The target was a muconolactone isomerase domain-containing protein from Actinomycetes.

Target sequence: MPTFMVIATFDPETDLPQMKSVIAEEVAQVKVLQGEGRLTSLHISSARGTVFLGILAEDAAEAQATVQTLPMAKWWAIDVYPTDQPPA

Starting nanobody, numbered sequentially along the chain: QVQLQESGGGLVQAGGSLRLSCAASGNTSSIIPTGWYRQAPGKEREFVAGIRGEGGTGYADSVKGRFTISRDNAKNTVYLQMNSLKPEDTAVYYCAVLAFRYEGNPRVEVYWGQGTQVTVSS

A model of the two together, with the target as the first chain:
Amino acid sequence: MPTFMVIATFDPETDLPQMKSVIAEEVAQVKVLQGEGRLTSLHISSARGTVFLGILAEDAAEAQATVQTLPMAKWWAIDVYPTDQPPA
Amino acid sequence: QVQLQESGGGLVQAGGSLRLSCAASGNTSSIIPTGWYRQAPGKEREFVAGIRGEGGTGYADSVKGRFTISRDNAKNTVYLQMNSLKPEDTAVYYCAVLAFRYEGNPRVEVYWGQGTQVTVSS
């Protein structure tokens, strides 16, 4: 099953008051995806306002749908990149 | 564990300018977006301006062309330059950030400053 790199870029007009109300759900869903092995990595670039998510999925549509189960995704522009392992 | 301190508010005549600062301290792995909000007496808090890292900015329609948000990453500080101020800009201005702490126990929180008063007289 391939790994996708999903790049989630915050809208600069993100509604922080509304986001505060969904933080508990966000944290819980991240833990669900990690426990299922579907979220394999998470990195943050503050300089670029972006979150990098490693997603294990059958295809790009499933990778995007997986990320969209996160409540914060309503404030993200999502780009999905298929990835390959480099040869040994 | 992020603390935000706003400064730069005050009393100014209509048409004048002020520069607000929002300095972040504590465990800031930090971001993003950072926003300025304001609340006048008896009104709901409203979005003023936001910044996503080094370049992505957004503004409420009521302040476009008059206000500019910027960030100094070395100082961990976000600024709001307010020009051509009007009496309707009178409010307490708050900064807010979304902070991530990803170390064993992932933590996500929105932090607010205590606010700085801006008063624009006729």
């Amino acid at each position: 099953m391939p790994t996708f790199m999903v790049i989630a870029t915050f809208d600069p007009e993100t509604d922080l008051p509304q986001m505060k109300s969904v933080i508990a759900e966000e944290v819980a869903q991240v833990k669900v995806l990690q426990g299922e092995g579907r979220l394999t990595s998470l990195h943050i670039s503050s300089a670029r306002g972006t979150v990098f998510l490693g997603i294990l999925a059958e295809d790009a549509a499933e990778a995007q749908a997986t990320v969209q189960t996160l409540p914060m995704a309503k404030w993200w522009a999502i780009d999905v990149y298929p990835t390959d392992q480099p040869p040994a | 564990q992020v603390q935000l301190q706003e400064s730069g508010g005050g009393l100014v005549q209509a048409g004048g300018s002020l520069r607000l600062s929002c300095a972040a301290s504590g465990n800031t792995s930090s971001i993003i977006p950072t926003g300025w909000y304001r609340q006048a007496p008896g009104k709901e808090r409203e979005f003023v301006a936001g910044i996503r890292g080094e370049g992505g900015t957004g503004y409420a329609d009521s302040v476009k062309g008059r206000f500019t948000i910027s960030r100094d990453n070395a100082k961990n500080t976000v600024y709001l330059q307010m020009n051509s101020l009007k009496p309707e800009d009178t409010a307490v201005y708050y900064c807010a950030v979304l902070a991530f702490r990803y170390e064993g126990n992932p933590r996500v929180e929105v932090y607010w400053g205590q606010g700085t008063q801006v008063t624009v007289s006729s």

All structures and binding effects described here were computed, not measured.

## Variant 1: Ser30→Gly and Pro33→Ile

In the binder's CDR1, Ser30 grazed target Ser46, while Pro33 lay against Phe10, Thr14 and Leu16. Introducing Ser30→Gly and Pro33→Ile gave a predicted improvement in binding, and this variant became the parent sequence.

Gly30 still grazed Ser46, and Ile33 rested on Phe10 alone. Binder Glu54, Leu98 and Val110 gained target Arg48, Leu16 and Met19, respectively, while binder Arg52 lost some packing. A more flexible loop may have let the interface resettle, but neither substitution could be credited separately.

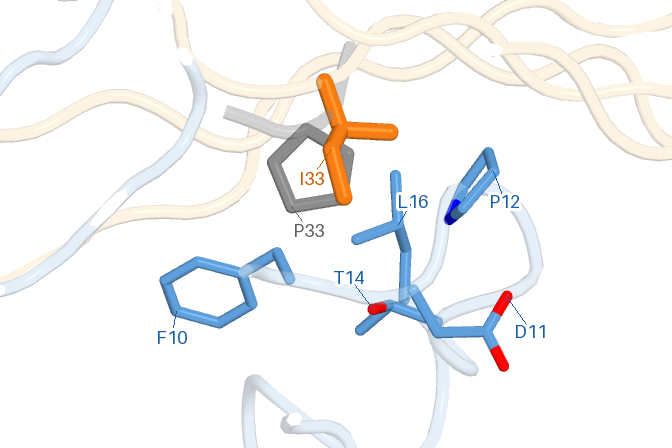
Pro33→Ile near target Phe10, Thr14 and Leu16, with the old side chain gray, the new one orange and target residues blue. In every panel, a dashed line is a polar contact in that particular model; only those that persist from model to model count as bonds in the text.

## Variant 2: Tyr59→Arg

Binder Tyr59, in CDR2, only brushed target Glu13. What Tyr59→Arg did, in the prediction, was leave binding about as it was, so the parent sequence stayed.

Arg59 was just as marginal. Opposite charges can attract, but these were probably too peripheral to matter.

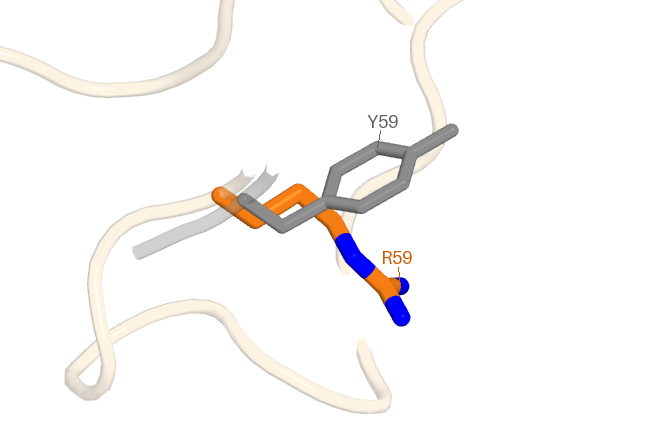
Tyr59→Arg, with no target residue close enough to be drawn.

## Variant 3: Gly50→Ser

Binder Gly50, in CDR2, sat at the edge of contact with target Pro12. Following Gly50→Ser, predicted binding was sharply reduced, and the substitution was dropped.

Ser50 formed a hydrogen bond to the Pro12 backbone, while binder Arg52 lost target Thr9. Accommodating a side chain beside this target loop may have cost more than the new bond repaid.

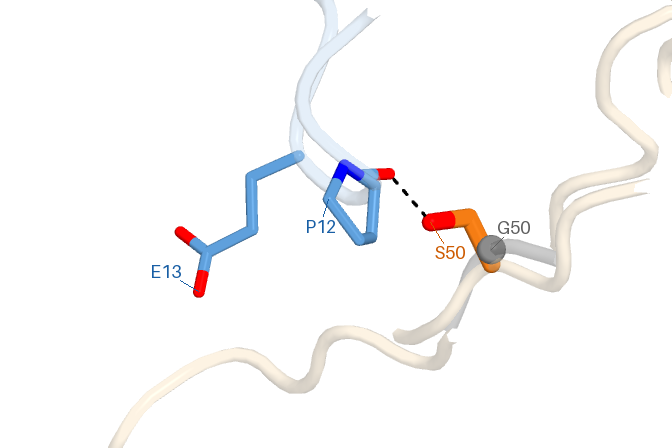
Gly50→Ser beside target Pro12 and Glu13.

## Variant 4: Leu98→Ile and Phe100→Trp

In the binder's CDR3, Leu98 touched target Phe10, Leu16 and Met19, and Phe100 leaned on Ile44. With Leu98→Ile and Phe100→Trp, predicted affinity fell below that of the parent sequence, which was kept.

Ile98 no longer reached Phe10, Trp100 found no partner beyond Ile44, and binder Val110 lost Met19. Both substitutions preserved hydrophobic character, so shape was the likely problem, though either could have been responsible.

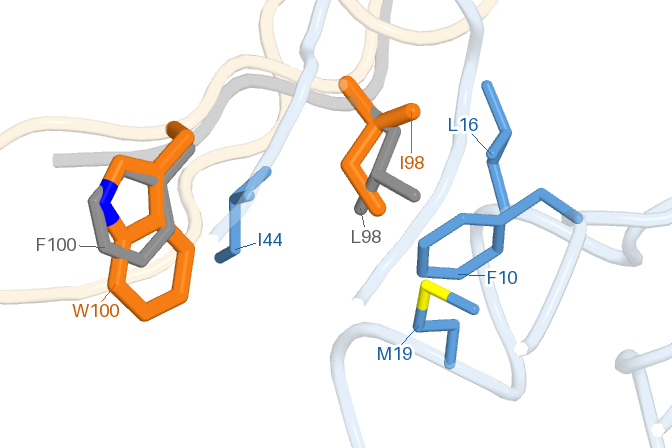
Leu98→Ile and Phe100→Trp among target Phe10, Leu16, Met19 and Ile44.

## Variant 5: Ala96→Pro

Binder Ala96, at the base of CDR3, made glancing contact with target Leu16. With Ala96→Pro, the binder was expected to bind much as before, and alanine was retained.

Pro96 sat more snugly against Leu16. Binder Arg52 gained target Arg48 and Gly49, while binder Glu54 lost Arg48. The compact ring apparently fitted without adding any net benefit.

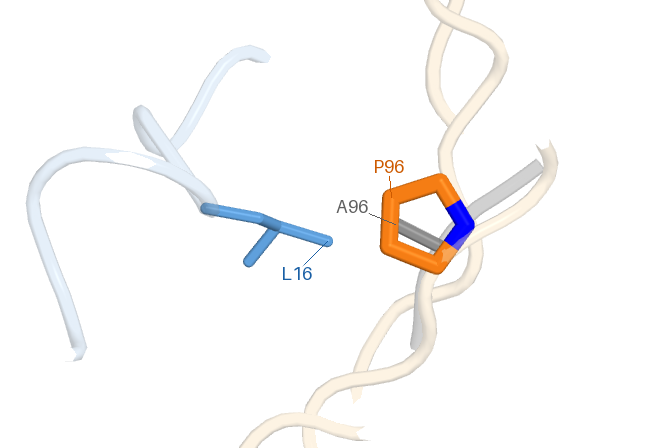
Ala96→Pro next to target Leu16.

## Variant 6: Ile33→Arg

Binder Ile33, in CDR1, rested on target Phe10. In the Ile33→Arg variant, predicted recognition of the target was far poorer, and isoleucine stayed.

The complex could not be modelled reliably, so no new contacts could be assigned. A long, charged side chain was plausibly unsuited to the nonpolar surface around Phe10 and Leu16.

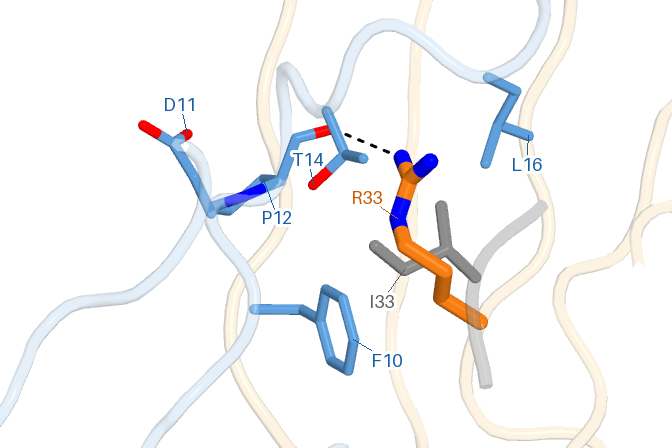
Ile33→Arg near target Phe10, Asp11, Thr14 and Leu16.

## Variant 7: Gly35→Arg

Binder Gly35, at the end of CDR1, lay just within reach of target Leu16. Introducing Gly35→Arg brought a steep decline in predicted binding, and it was discarded.

Again, no dependable binding arrangement emerged. Glycine may have been leaving room for the target, and arginine would have put both bulk and charge into that space.

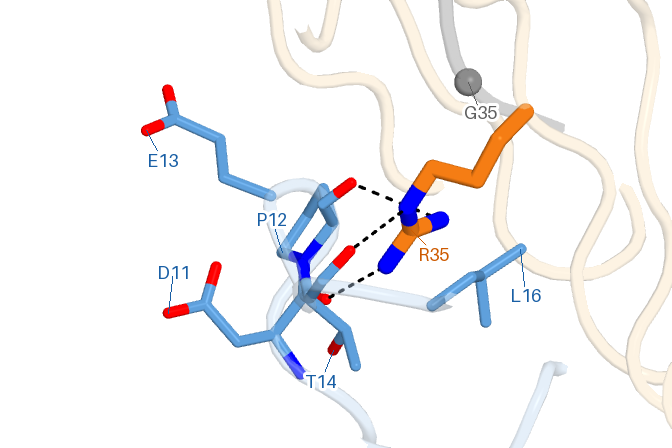
Gly35→Arg near target Leu16 and the loop from Asp11 to Thr14.

## Variant 8: Val108→Phe

Binder Val108, in CDR3, contacted only target Met72. What Val108→Phe did was boost predicted binding, making this variant the new parent sequence.

Phe108 kept Met72 and also reached Phe10, Ile23 and Ile44, bridging the target's helices and strands. Binder Gly30 gained a backbone hydrogen bond to target Ser46, and binder Arg52 settled against Arg48 and Gly49. The aromatic ring probably filled a hydrophobic hollow that valine was too small to occupy.

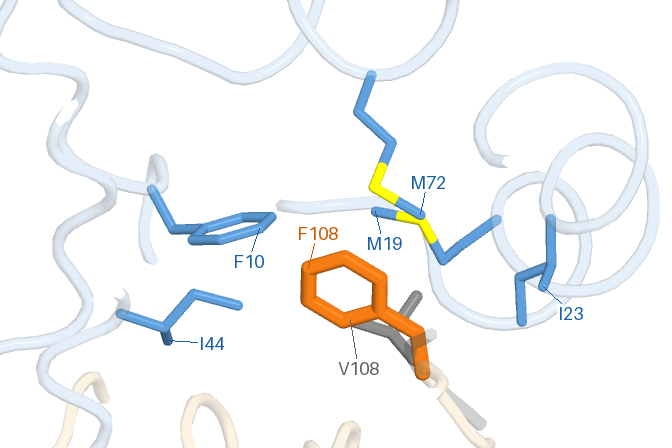
Val108→Phe among target Phe10, Met19, Ile23, Ile44 and Met72.

## Variant 9: Glu109→Pro

Binder Glu109, in CDR3, skimmed target Ile23. Following Glu109→Pro, modelled binding was reduced, so glutamate remained.

Pro109 made no consistent contact with the target. Losing so faint an interaction hardly explained the result. Proline restricts the backbone and removes its amide hydrogen, which may have strained the segment carrying binder Phe108 and Val110.

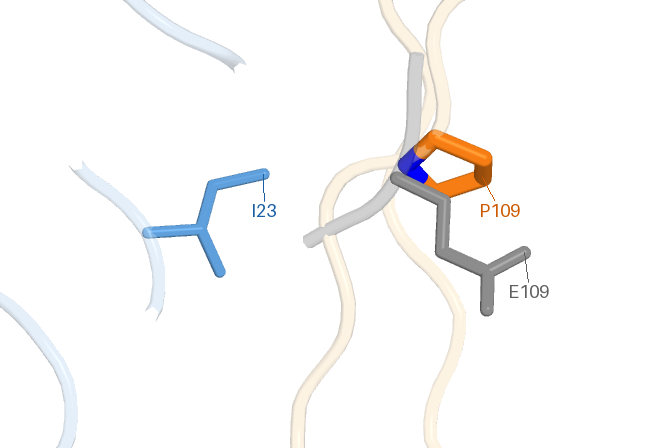
Glu109→Pro near target Ile23.

## Variant 10: Val110→Gly

Binder Val110, in CDR3, pressed against Met19 in a target helix. With Val110→Gly, predicted affinity dropped far below that of the parent sequence, which stood.

Gly110 lost Met19 and only grazed Lys20. Removing the side chain probably left nonpolar surface uncovered and loosened the CDR3 backbone.

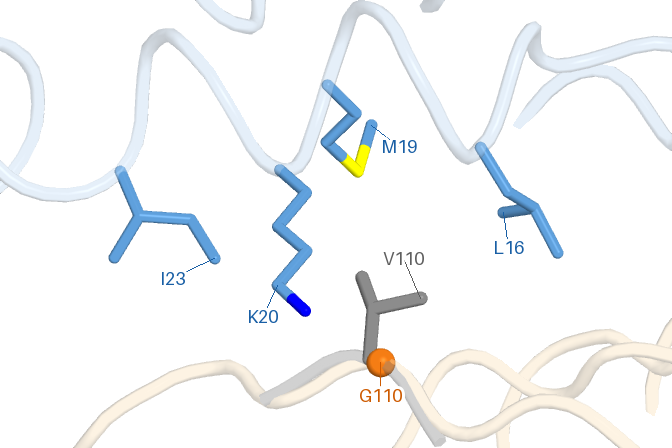
Val110→Gly facing target Leu16, Met19, Lys20 and Ile23.

## Variant 11: Gly50→Tyr

Binder Gly50 still made only faint contact with target Pro12. With Gly50→Tyr, the binder was predicted to bind less avidly, and glycine was kept.

Tyr50 lay against Pro12, binder Arg107 reached target Val27, and binder Phe108 added Val51 and Trp76. However, binder Gly30 lost its hydrogen bond to Ser46, and binder Arg52 lost Thr9 and Arg48. Both serine and tyrosine thus seemed to disturb neighboring contacts, although the contacts did not explain why the smaller serine cost more.

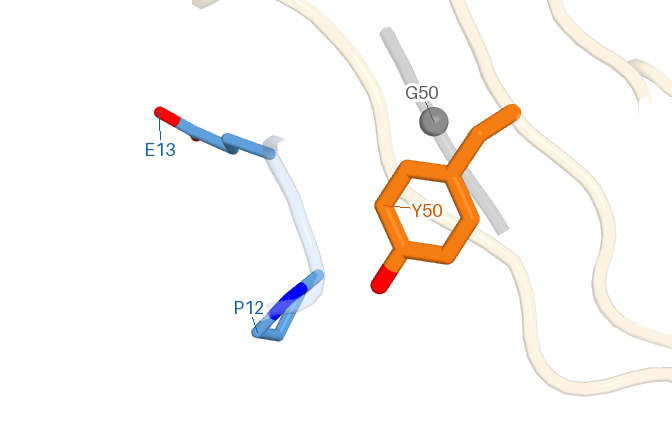
Gly50→Tyr beside target Pro12 and Glu13.

## Variant 12: Val110→Met

Binder Val110 had target Met19 as its packing partner. In the Val110→Met variant, computed recognition was poorer, and the parent sequence was unchanged.

Met110 touched Leu16 and Lys20 instead. Hydrophobicity alone was apparently not enough here, perhaps because flexible methionine supported the backbone less well than valine, which branches at its β-carbon.

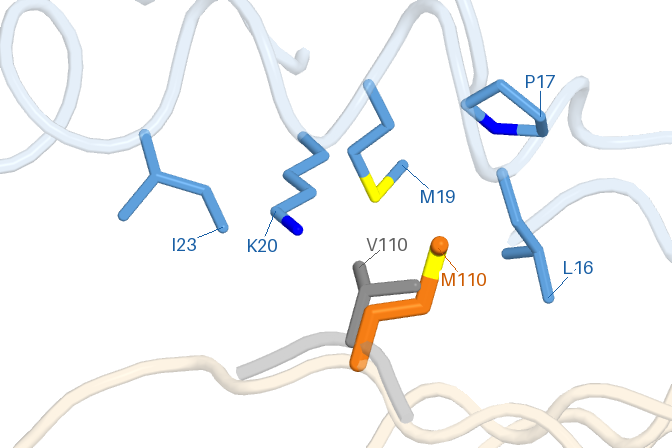
Val110→Met alongside target Leu16, Met19, Lys20 and Ile23.

## Variant 13: Ile33→Met and Arg52→Phe

Binder Ile33 touched target Phe10. Binder Arg52, in CDR2, lay against Thr9, Arg48 and Gly49 and hydrogen-bonded to the Phe10 backbone. Introducing Ile33→Met and Arg52→Phe produced a decline in predicted binding, and neither was carried forward.

Met33 shifted to Pro12, Thr14 and Leu16, while Phe52 contacted Phe10, Pro12 and Gly49 without the hydrogen bond. Binder Phe108 traded Ile23 for Trp76, and binder Val110 gained Leu16 and a backbone hydrogen bond to Lys20. Losing the donor at position 52 was a plausible cause, but the two effects could not be separated.

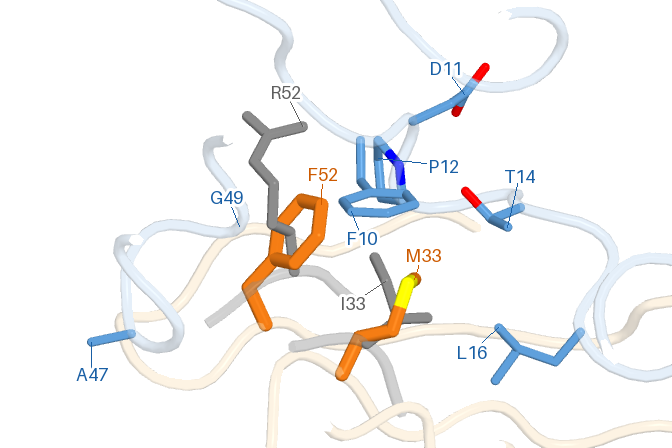
Ile33→Met and Arg52→Phe near target Phe10, Pro12, Thr14, Leu16 and Gly49.

## Variant 14: Arg52→Lys and Glu54→Leu

In CDR2, binder Arg52 bonded to the target's Phe10 backbone, while binder Glu54 touched Ala47 and Arg48 and shared a backbone hydrogen bond with Ala47. What Arg52→Lys and Glu54→Leu did was leave predicted binding roughly as it was, so neither was adopted.

Lys52 hydrogen-bonded to the backbones of Phe10 and Arg48 and touched Pro12, while Leu54 reproduced the glutamate's contacts. Binder Phe108 again traded Ile23 for Trp76, and binder Val110 bonded to Lys20. The pair was probably tolerated because lysine remained a donor and the bond at position 54 needed only backbone atoms.

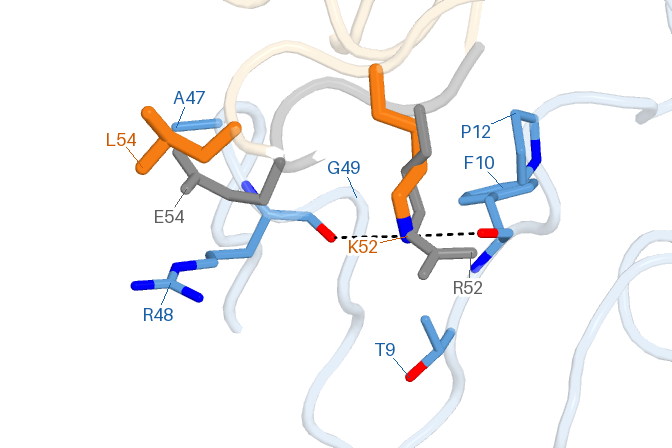
Arg52→Lys and Glu54→Leu near target Thr9, Phe10, Pro12, Ala47 and Arg48.

## Variant 15: Ala96→Tyr

Binder Ala96 by now sat directly against target Leu16. Following Ala96→Tyr, predicted binding was reduced, and alanine stayed.

Tyr96 still touched Leu16, as did binder Val110, but binder Tyr37 lost its hydrogen bond to the target's Thr14 backbone. Binder Ile33 and Arg52 also lost Phe10 and Arg48, respectively. A space that had accepted proline was probably too tight for a large aromatic ring.

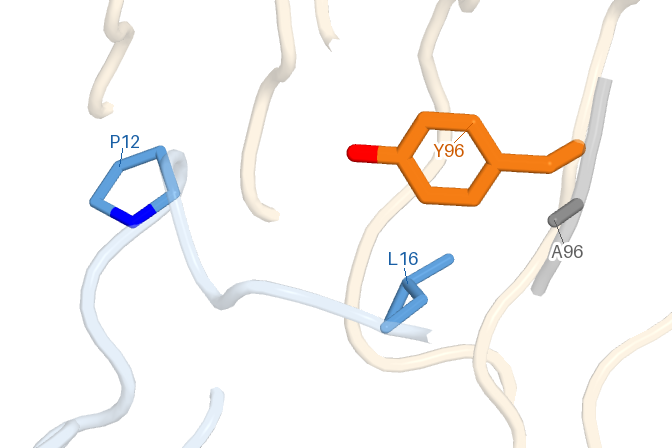
Ala96→Tyr near target Pro12 and Leu16.

## Variant 16: Val110→Ile

Binder Val110 rested on target Met19. With Val110→Ile, predicted affinity remained close to that of the parent sequence, which was retained.

Ile110 touched Leu16 and Lys20, just as methionine had, so contacts alone did not explain their different outcomes. Isoleucine shares valine's β-branch, which methionine and glycine lack, suggesting that this shape mattered more than contact with Met19 itself.

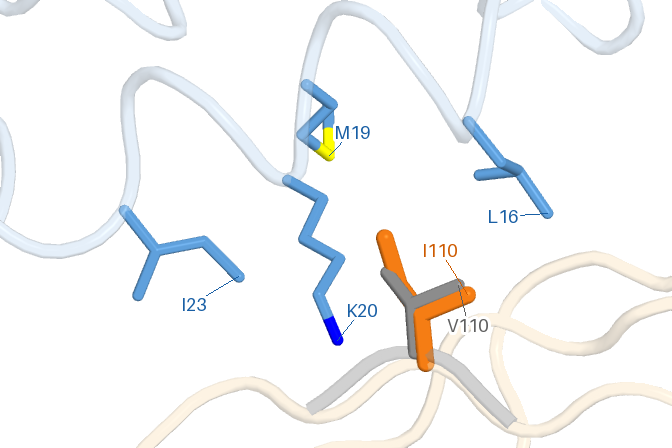
Val110→Ile facing target Leu16, Met19, Lys20 and Ile23.

## Variant 17: Tyr102→Arg

Binder Tyr102, in CDR3, lightly brushed target Ile44 and Ser46. With Tyr102→Arg, the binder was predicted to bind more avidly, and the substitution was carried forward.

Arg102 only skimmed Ile44, so direct contacts did not account for the gain. Longer-range attraction to this acidic target, or a change in loop preference, was possible.

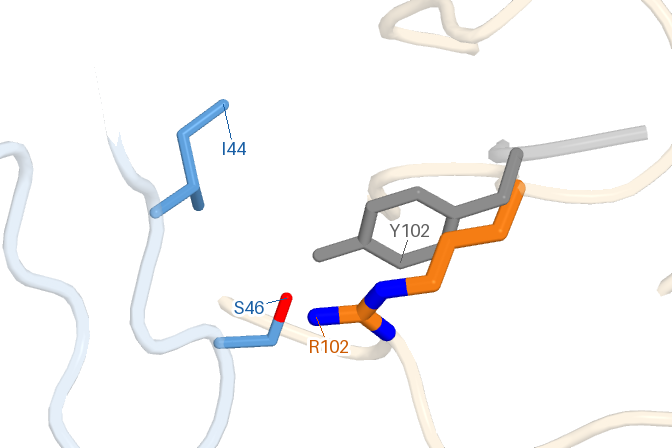
Tyr102→Arg near target Ile44 and Ser46.

## The resulting design

The best design combined Ser30→Gly, Pro33→Ile, Tyr102→Arg and Val108→Phe. It was predicted to bind far better than the starting nanobody, with a confidently modelled interface.

Final sequence: QVQLQESGGGLVQAGGSLRLSCAASGNTSGIIITGWYRQAPGKEREFVAGIRGEGGTGYADSVKGRFTISRDNAKNTVYLQMNSLKPEDTAVYYCAVLAFRREGNPRFEVYWGQGTQVTVSS

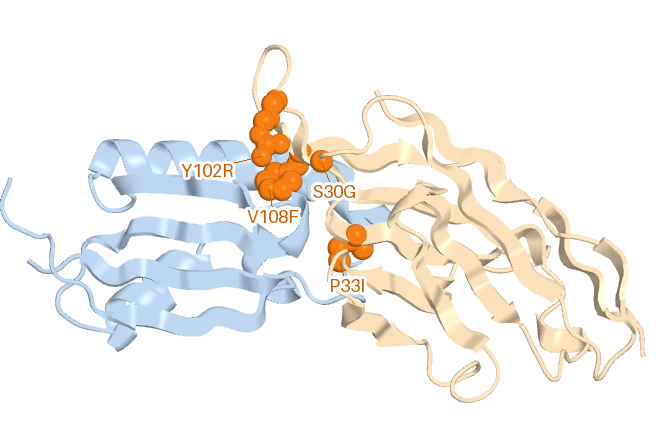
The final complex, with the target pale blue, the binder pale orange and side chains differing from the start as orange spheres.

## What the target wanted from a binder

The predictions favored close hydrophobic coverage of target Phe10, Leu16, Met19, Ile23, Ile44 and Met72. Binder Ile32, Ile33, Leu98 and Phe100 supplied much of it, with an aromatic ring at position 108 reaching into the hollow and a β-branched valine or isoleucine at 110. In the binder's framework, Tyr37 and Trp112 covered target Leu16 and Pro17, and Phe47 met Glu13.

Around this patch, the predictions favored hydrogen bonds from binder Tyr37 to the Thr14 and Leu16 backbones, from a donor such as arginine or lysine at 52 to the Phe10 backbone, and from the Gly30 backbone to Ser46. They preferred glycine at binder positions 35 and 50, a compact residue at 96 and arginine over tyrosine at 102, while 59 and probably 54 were more permissive.

They disfavored arginine at binder positions 33 and 35, serine or tyrosine at 50, tyrosine at 96, proline at 109, and glycine or methionine at 110. A new contact was no guarantee of better predicted binding, especially when established contacts were lost in exchange.